The surface that the minibinder covered on its target, a YCII-related domain-containing protein, was made of β-strands bordered by loops and helices. It mixed aromatic and aliphatic side chains with histidines and charged residues, and the 63-residue binder lay against it with two helices.

Target sequence: MYLVHAALQPVPPGRPLPADARELLRSAVRPEDRVEHVVVHPEAFPDPVLGVYLLADSLAAAESRTAGFCRRALATVPEFAGWTATKVAAPLVTPFYERLLSAPAGPGRNGPGTFPSS

Starting binder sequence: PSIAEQKRLLRSAIRIFKEDKKDLLEKGAGNKLSRKRSQMVLDIAAMIQVLIDILKAMLDALN

This is the structural model for those sequences.
Amino acid sequence: MYLVHAALQPVPPGRPLPADARELLRSAVRPEDRVEHVVVHPEAFPDPVLGVYLLADSLAAAESRTAGFCRRALATVPEFAGWTATKVAAPLVTPFYERLLSAPAGPGRNGPGTFPSS
Amino acid sequence: PSIAEQKRLLRSAIRIFKEDKKDLLEKGAGNKLSRKRSQMVLDIAAMIQVLIDILKAMLDALN
């Protein structure tokens, strides 16, 4: 089971999430998504965050499935009209983590799949 | 990013992961889960706790 985060951004910017965001996104889950749990962080900085717990065969598959779920859910749930999902990734707080840890240390991709064999 | 912005990002991430862990454990505890699913819940919660500890150490390093 994997945890994947997505940043939620409204167009135009500045709109709050729908009051029932978690329940709306939970209701958009289909069996083929293999989603076990949905969490929403409306006060996250800089953007609200959607968390998805799902079954997948790899981290890359988990991120791809989560991206697909986000595109479908935001397109089909009327309360999410004008919302997009960005930065769909496993939660190493990727932009922050990369900035803080990669300063002098050397580079490359520091994601969870960088060092495991395969 | 300024030191203040870095601290704000760290505090937000710590809060998010604490909320994730709490919600995951409450959902796992509130349902009759198989042994396999209970172990998956515990494994994810442990991973989240490692991330929280790393982020707290980073925040402390900025003080």
């Amino acid at each position: 089971m994997y945890l994947v985060h997505a940043a939620l951004q409204p167009v135009p910017p500045g709109r709050p999430l729908p009051a029932d965001a978690r329940e709306l996104l939970r209701s958009a889950v289909r069996p083929e998504d293999r989603v076990e749990h949905v969490v929403v962080h409306p006060e996250a900085f800089p953007d609200p965050v959607l968390g998805v717990y799902l079954l997948a065969d790899s981290l890359a598959a988990a991120e791809s499935r989560t991206a697909g779920f986000c595109r479908r859910a935001l397109a089909t749930v009327p309360e999410f009209a004008g919302w997009t999902a960005t930065k769909v990734a496993a939660p190493l707080v990727t932009p922050f983590y990369e900035r803080l840890l990669s300063a002098p240390a050397g580079p490359g991709r520091n994601g969870p799949g960088t060092f495991p064999s395969s | 990013p300024s030191i203040a912005e870095q601290k704000r990002l760290l505090r937000s991430a710590i809060r998010i992961f604490k909320e994730d862990k709490k919600d995951l454990l409450e959902k796992g505890a509130g349902n009759k889960l198989s042994r396999k699913r209970s172990q998956m819940v515990l494994d994810i919660a442990a991973m989240i706790q490692v991330l929280i500890d790393i982020l707290k150490a980073m925040l402390d390093a900025l003080n």

All structures and effects were computed, not measured, and came from comparing predicted interfaces. Each round made one or two substitutions in the baseline, the best design up to that point.

Round 1 combined R15->M and D20->L in the binder's first helix, and the variant ranked far lower than the starting design. R15 had formed a salt bridge with target E43, while D20 had hydrogen-bonded to target H5 and H41. Neither methionine nor leucine could replace such polar interactions, and no reliable binding mode was predicted. The lost pairings were a likely cause, although the damage could not be divided between the substitutions.

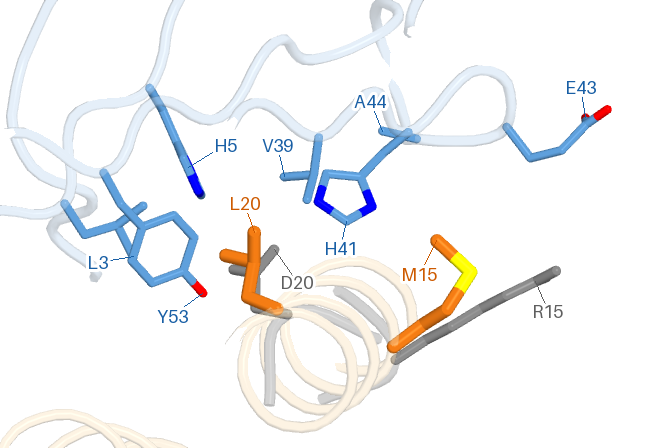
R15->M and D20->L near target H5, H41, E43 and Y53, with old side chains in gray, new ones in orange and target residues in blue. Throughout, dashed lines are the polar contacts of just the one model drawn; the description keeps to bonds found in a majority of the models.

In round 2, E19->Q in the first helix was predicted to be deleterious. The glutamate had hydrogen-bonded to target H41, whereas glutamine only rested against it. The binder also shifted, and its D23 lost a salt bridge to target R22. Since the two side chains are nearly equal in size, the result suggested that the carboxylate was the better partner for this histidine.

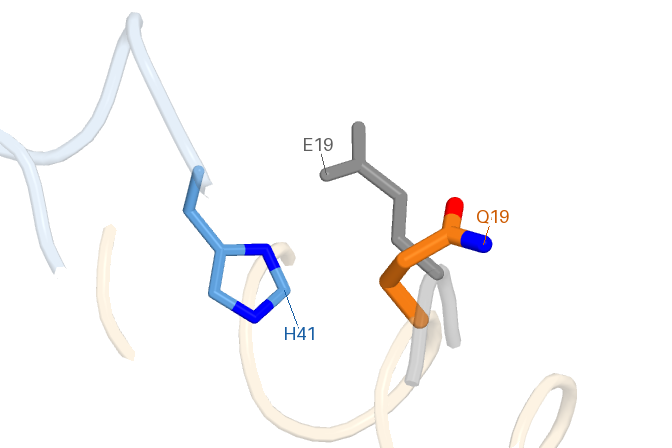
E19->Q beside target H41.

Round 3 paired S12->T with E19->G, and the modelled interaction became much weaker. Binder S12 had lain against F45 in a target loop and hydrogen-bonded to its backbone. Threonine's extra methyl group may have crowded that site, while glycine removed the side chain that reached target H41 and may have loosened the first helix. The variant could not be placed with confidence, so neither explanation could be checked.

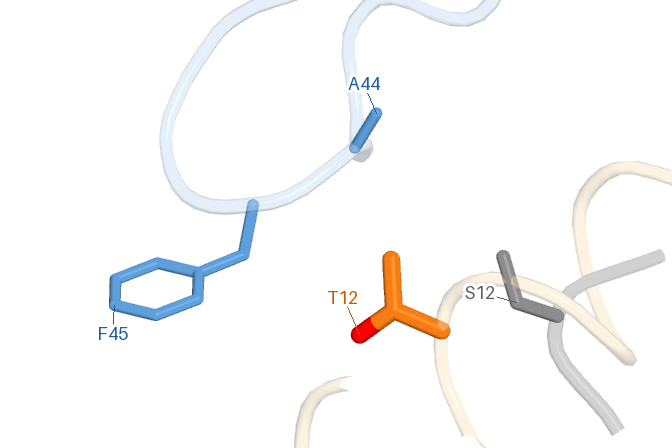
S12->T next to target A44 and F45.

In round 4, R37->K in the second helix was predicted to be neutral. Lysine preserved the salt bridge to target E36, suggesting that either positive side chain could serve. The salt bridge between binder D23 and target R22 disappeared again, this time at no evident cost. The substitution was not carried forward.

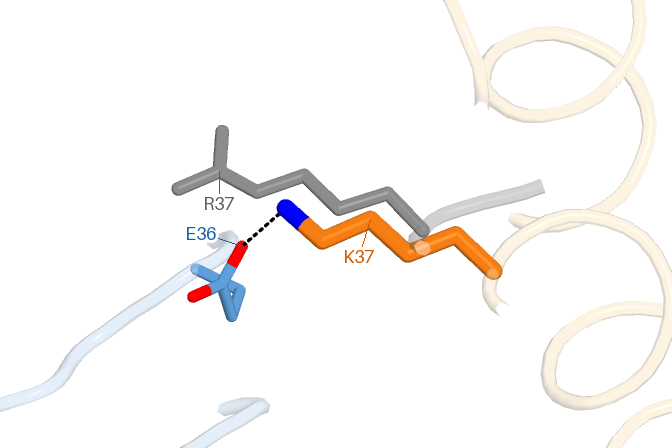
R37->K opposite target E36.

Round 5 introduced D20->F, which ranked lower than the baseline. Aspartate had sat over the target's strands, with hydrogen bonds to H5 and H41 and another from its own backbone to target Y53. A phenyl ring is much bulkier and cannot reproduce the bonds to the histidines, which may explain why the variant had no dependable predicted position.

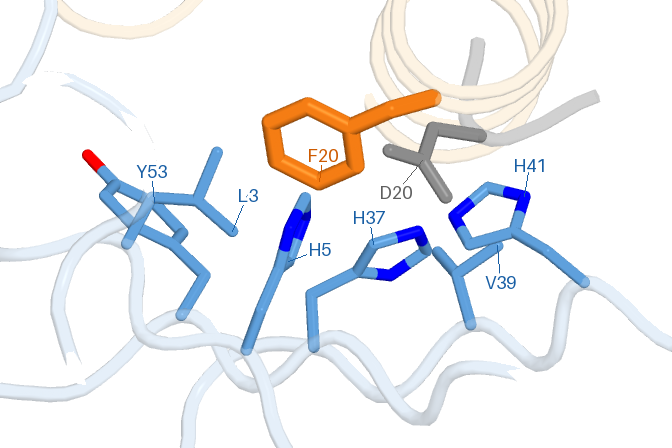
D20->F among target L3, H5, H37, V39, H41 and Y53.

In round 6, I16->Q in the first helix was predicted to be strongly deleterious. Isoleucine had nestled against target H41, A44 and V49, and with glutamine the prediction no longer settled on a binding mode. This largely nonpolar patch probably offered an amide too little compensation for the water it would shed on burial.

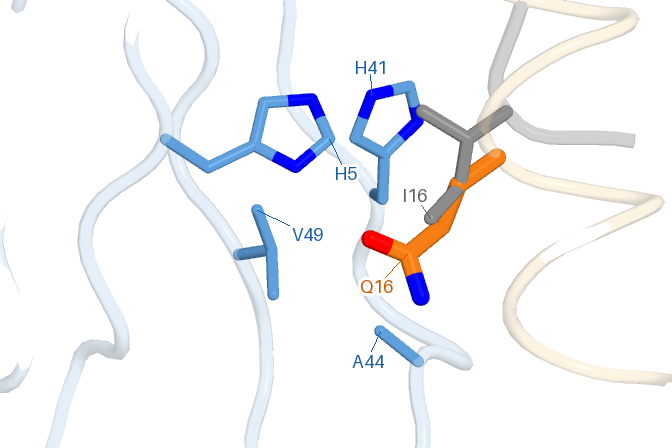
I16->Q near target H5, H41, A44 and V49.

Round 7 tested D20->V, and the modelled interaction weakened. Valine offered no hydrogen-bonding group to target H5 or H41, and the arrangement of the complex became uncertain. Because a small hydrophobic residue had now fared poorly alongside a large one, lost polarity seemed a better explanation at this position than bulk alone.

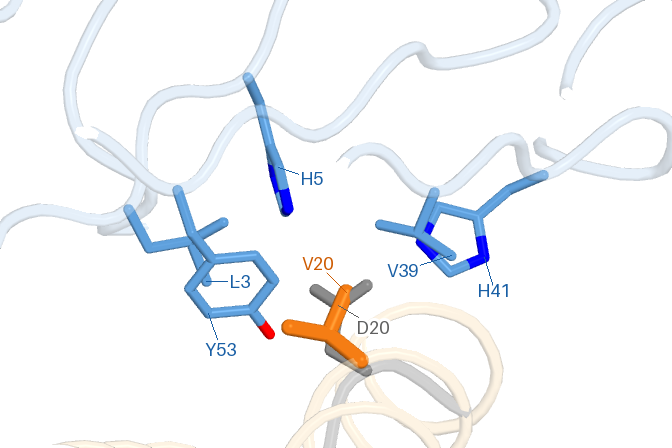
D20->V laid onto the earlier design's pose, with target L3, H5, V39, H41 and Y53.

In round 8, the variant carrying F17->K in the first helix ranked lower. The phenyl ring had lain against target H5 and P91, both of which offer ring surfaces suited to an aromatic partner. Lysine gave no trustworthy placement, plausibly because a flexible, charged chain was a poor replacement for that flat, nonpolar face.

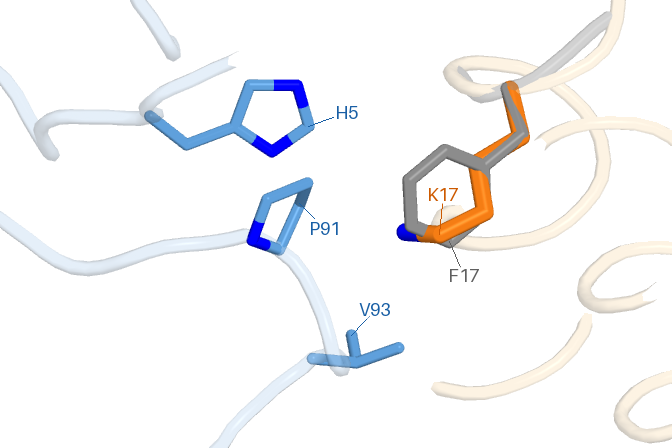
F17->K superimposed on the earlier design's pose, near target H5, P91 and V93.

Round 9 made L9->W and I16->E together, and the pair was predicted to be highly deleterious. Binder L9 had touched target F45, and I16 the patch around target A44 and V49; the new contacts could not be assigned reliably. Burying a carboxylate at position 16 would be costly, in keeping with the glutamine result, but the large tryptophan may also have contributed.

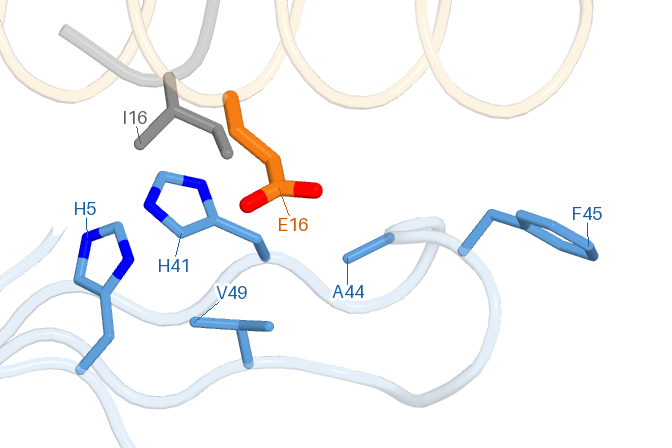
I16->E among target H5, H41, A44, F45 and V49.

Round 10 combined D23->Y in the first helix with I48->W in the second, and the modelled interaction grew weaker. Tyrosine kept a hydrogen bond to target H37 and leaned on H37 and Y53, but gave up the salt bridge to target R22. Tryptophan reached target L3, P91 and V93, where isoleucine had only grazed L3 and Y53. Meanwhile the binder moved, and its I44 lost contact with target M1. The larger rings may have gained their local contacts at the expense of the overall fit, though neither could be blamed individually.

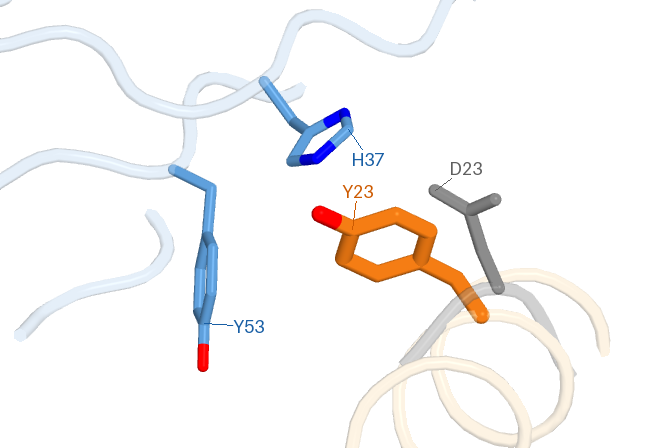
D23->Y beside target H37 and Y53, with the old binder laid onto the new pose.

In round 11, M40->V in the second helix left the ranking essentially unchanged. Methionine had touched target M1, while the shorter valine made no persistent contact; elsewhere, binder D20 came to rest against target L3. The methionine contact therefore appeared dispensable or easily offset, and the baseline was retained.

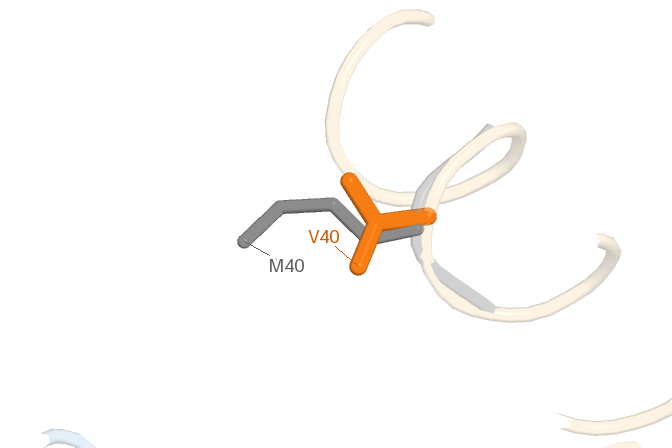
M40->V with the old binder laid onto the new pose and no target residue close enough to draw.

Round 12 placed R8->W in the first helix, a substitution predicted to be deleterious. Arginine had lain against target F45, an arrangement suited to its long chain and flat, cationic tip. With tryptophan, the binder's position was poorly defined. The rigid indole may not have fitted where the flexible arginine had, even next to an aromatic partner.

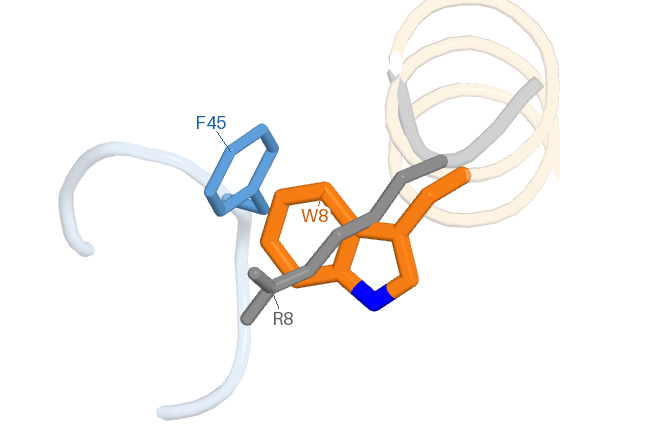
R8->W laid onto the earlier design's pose, beside target F45.

In round 13, D23->S in the first helix made the modelled interaction much stronger. Serine gave up the salt bridge to target R22, kept the hydrogen bond to target H37 and settled against target V39. As the binder shifted, its D20 gained contact with target L3 and its K27 hydrogen-bonded to the backbone of target E36. A small polar side chain probably let the helix seat better on the strands, which the bulky tyrosine of round 10 may not have allowed. This variant became the baseline.

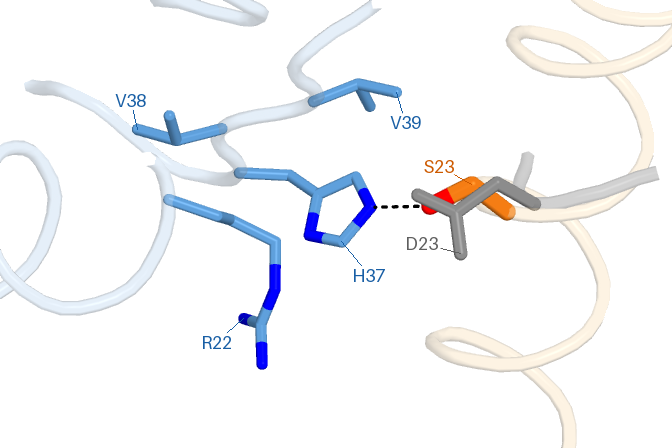
D23->S near target R22, H37, V38 and V39.

Round 14 added I16->V and K27->H, both in the first helix, and the design ranked higher than the new baseline. Valine remained against target H41 but no longer reached A44 or V49. Histidine retained lysine's bond to the backbone of target E36 and its contact with target H37, while adding further hydrogen bonding and packing with E36. The binder shifted again, so that the backbone of its S23 bonded to target H37 and its R37 lay against target E36. The richer network around E36 may have accounted for the gain, but neither substitution was tested alone. Both were carried forward.

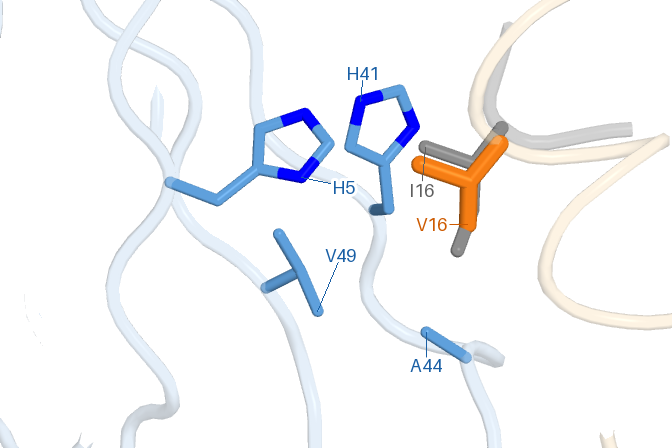
I16->V near target H5, H41, A44 and V49.

In round 15, V50->K in the second helix was predicted to be neutral. Neither residue kept a consistent contact with the target, so the added charge probably remained in solvent. The baseline kept its valine.

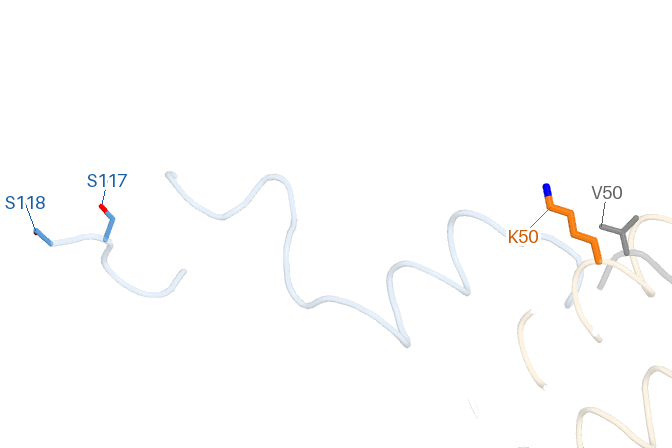
V50->K with target S117 and S118.

Round 16 tested L51->I, also in the second helix, and the modelled interaction stayed about as strong. Leucine had only brushed target P91 and V93, whereas isoleucine made firmer contact with V93. This exchange between hydrophobic isomers was apparently too minor to matter, and it was not adopted.

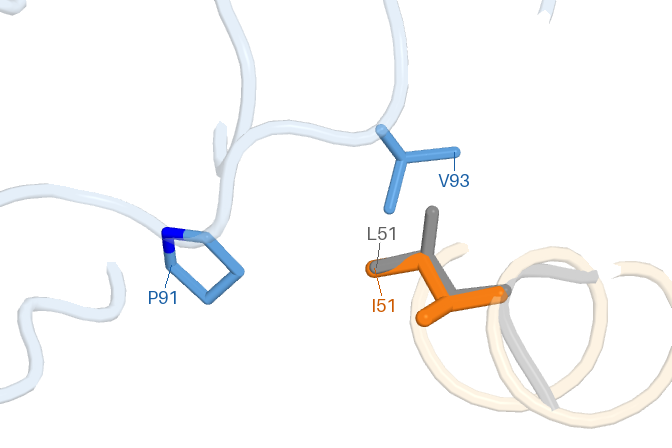
L51->I near target P91 and V93, with the old binder laid onto the new pose.

Round 17 combined H27->F with R37->K, and the variant ranked about level with the baseline. Phenylalanine still lay against target E36 and H37 but lost the hydrogen bonds to E36. Lysine kept the salt bridge and packing with target E36 while losing arginine's contacts with target M1 and L55, and binder I44 and I48 both parted from target Y53. The contacts did not explain why these losses cost so little. Neither substitution was kept.

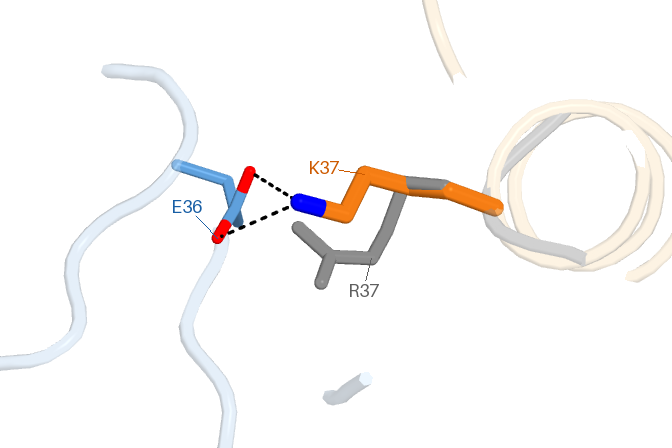
R37->K opposite target E36, with the old binder laid onto the new pose.

The best design overall was that of round 14, which carried I16->V, D23->S and K27->H and ranked far higher than the start.

Final binder sequence: PSIAEQKRLLRSAIRVFKEDKKSLLEHGAGNKLSRKRSQMVLDIAAMIQVLIDILKAMLDALN

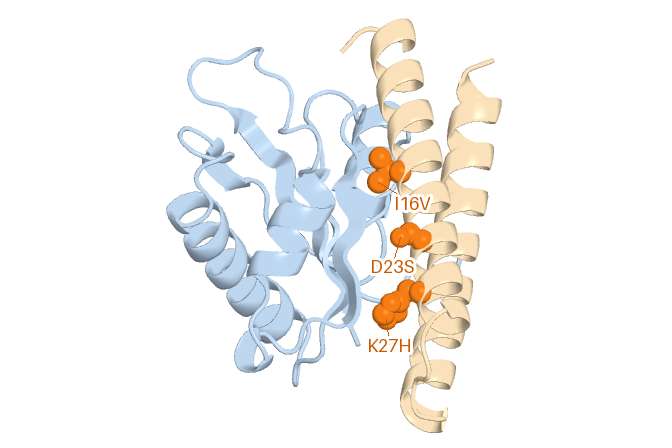
The whole final complex, with the target in pale blue, the binder in pale orange and the side chains changed by I16->V, D23->S and K27->H as orange spheres.

Taken together, the predictions favored a binder whose first helix matched the alternating polar and nonpolar patches of this target. At the centre, they preferred carboxylates at binder positions 19 and 20, facing target H41 and, for position 20, H5 as well. These were flanked by an aliphatic residue at position 16 and an aromatic ring at 17, the latter against target H5 and P91. Binder R8, L9 and S12 covered target F45, although only R8 was tested alone. A small hydrogen-bonding residue at position 23, beside target H37 and V39, gave the largest predicted gain, and histidine or phenylalanine at 27 was compatible with target E36 and H37.

The second helix appeared more tolerant, accepting either arginine or lysine at position 37 opposite target E36, along with the substitutions at 40, 50 and 51. Binder L10, A13, L55 and M58 formed nonpolar contacts around target F96 in the final model, but their importance was not tested. The predictions argued against hydrophobic residues at position 20, polar or charged ones at 16, lysine at 17, removal of the acid at 19 and tryptophan at 8. They also disfavored large rings introduced together at 23 and 48, where new local contacts did not yield a stronger modelled interaction.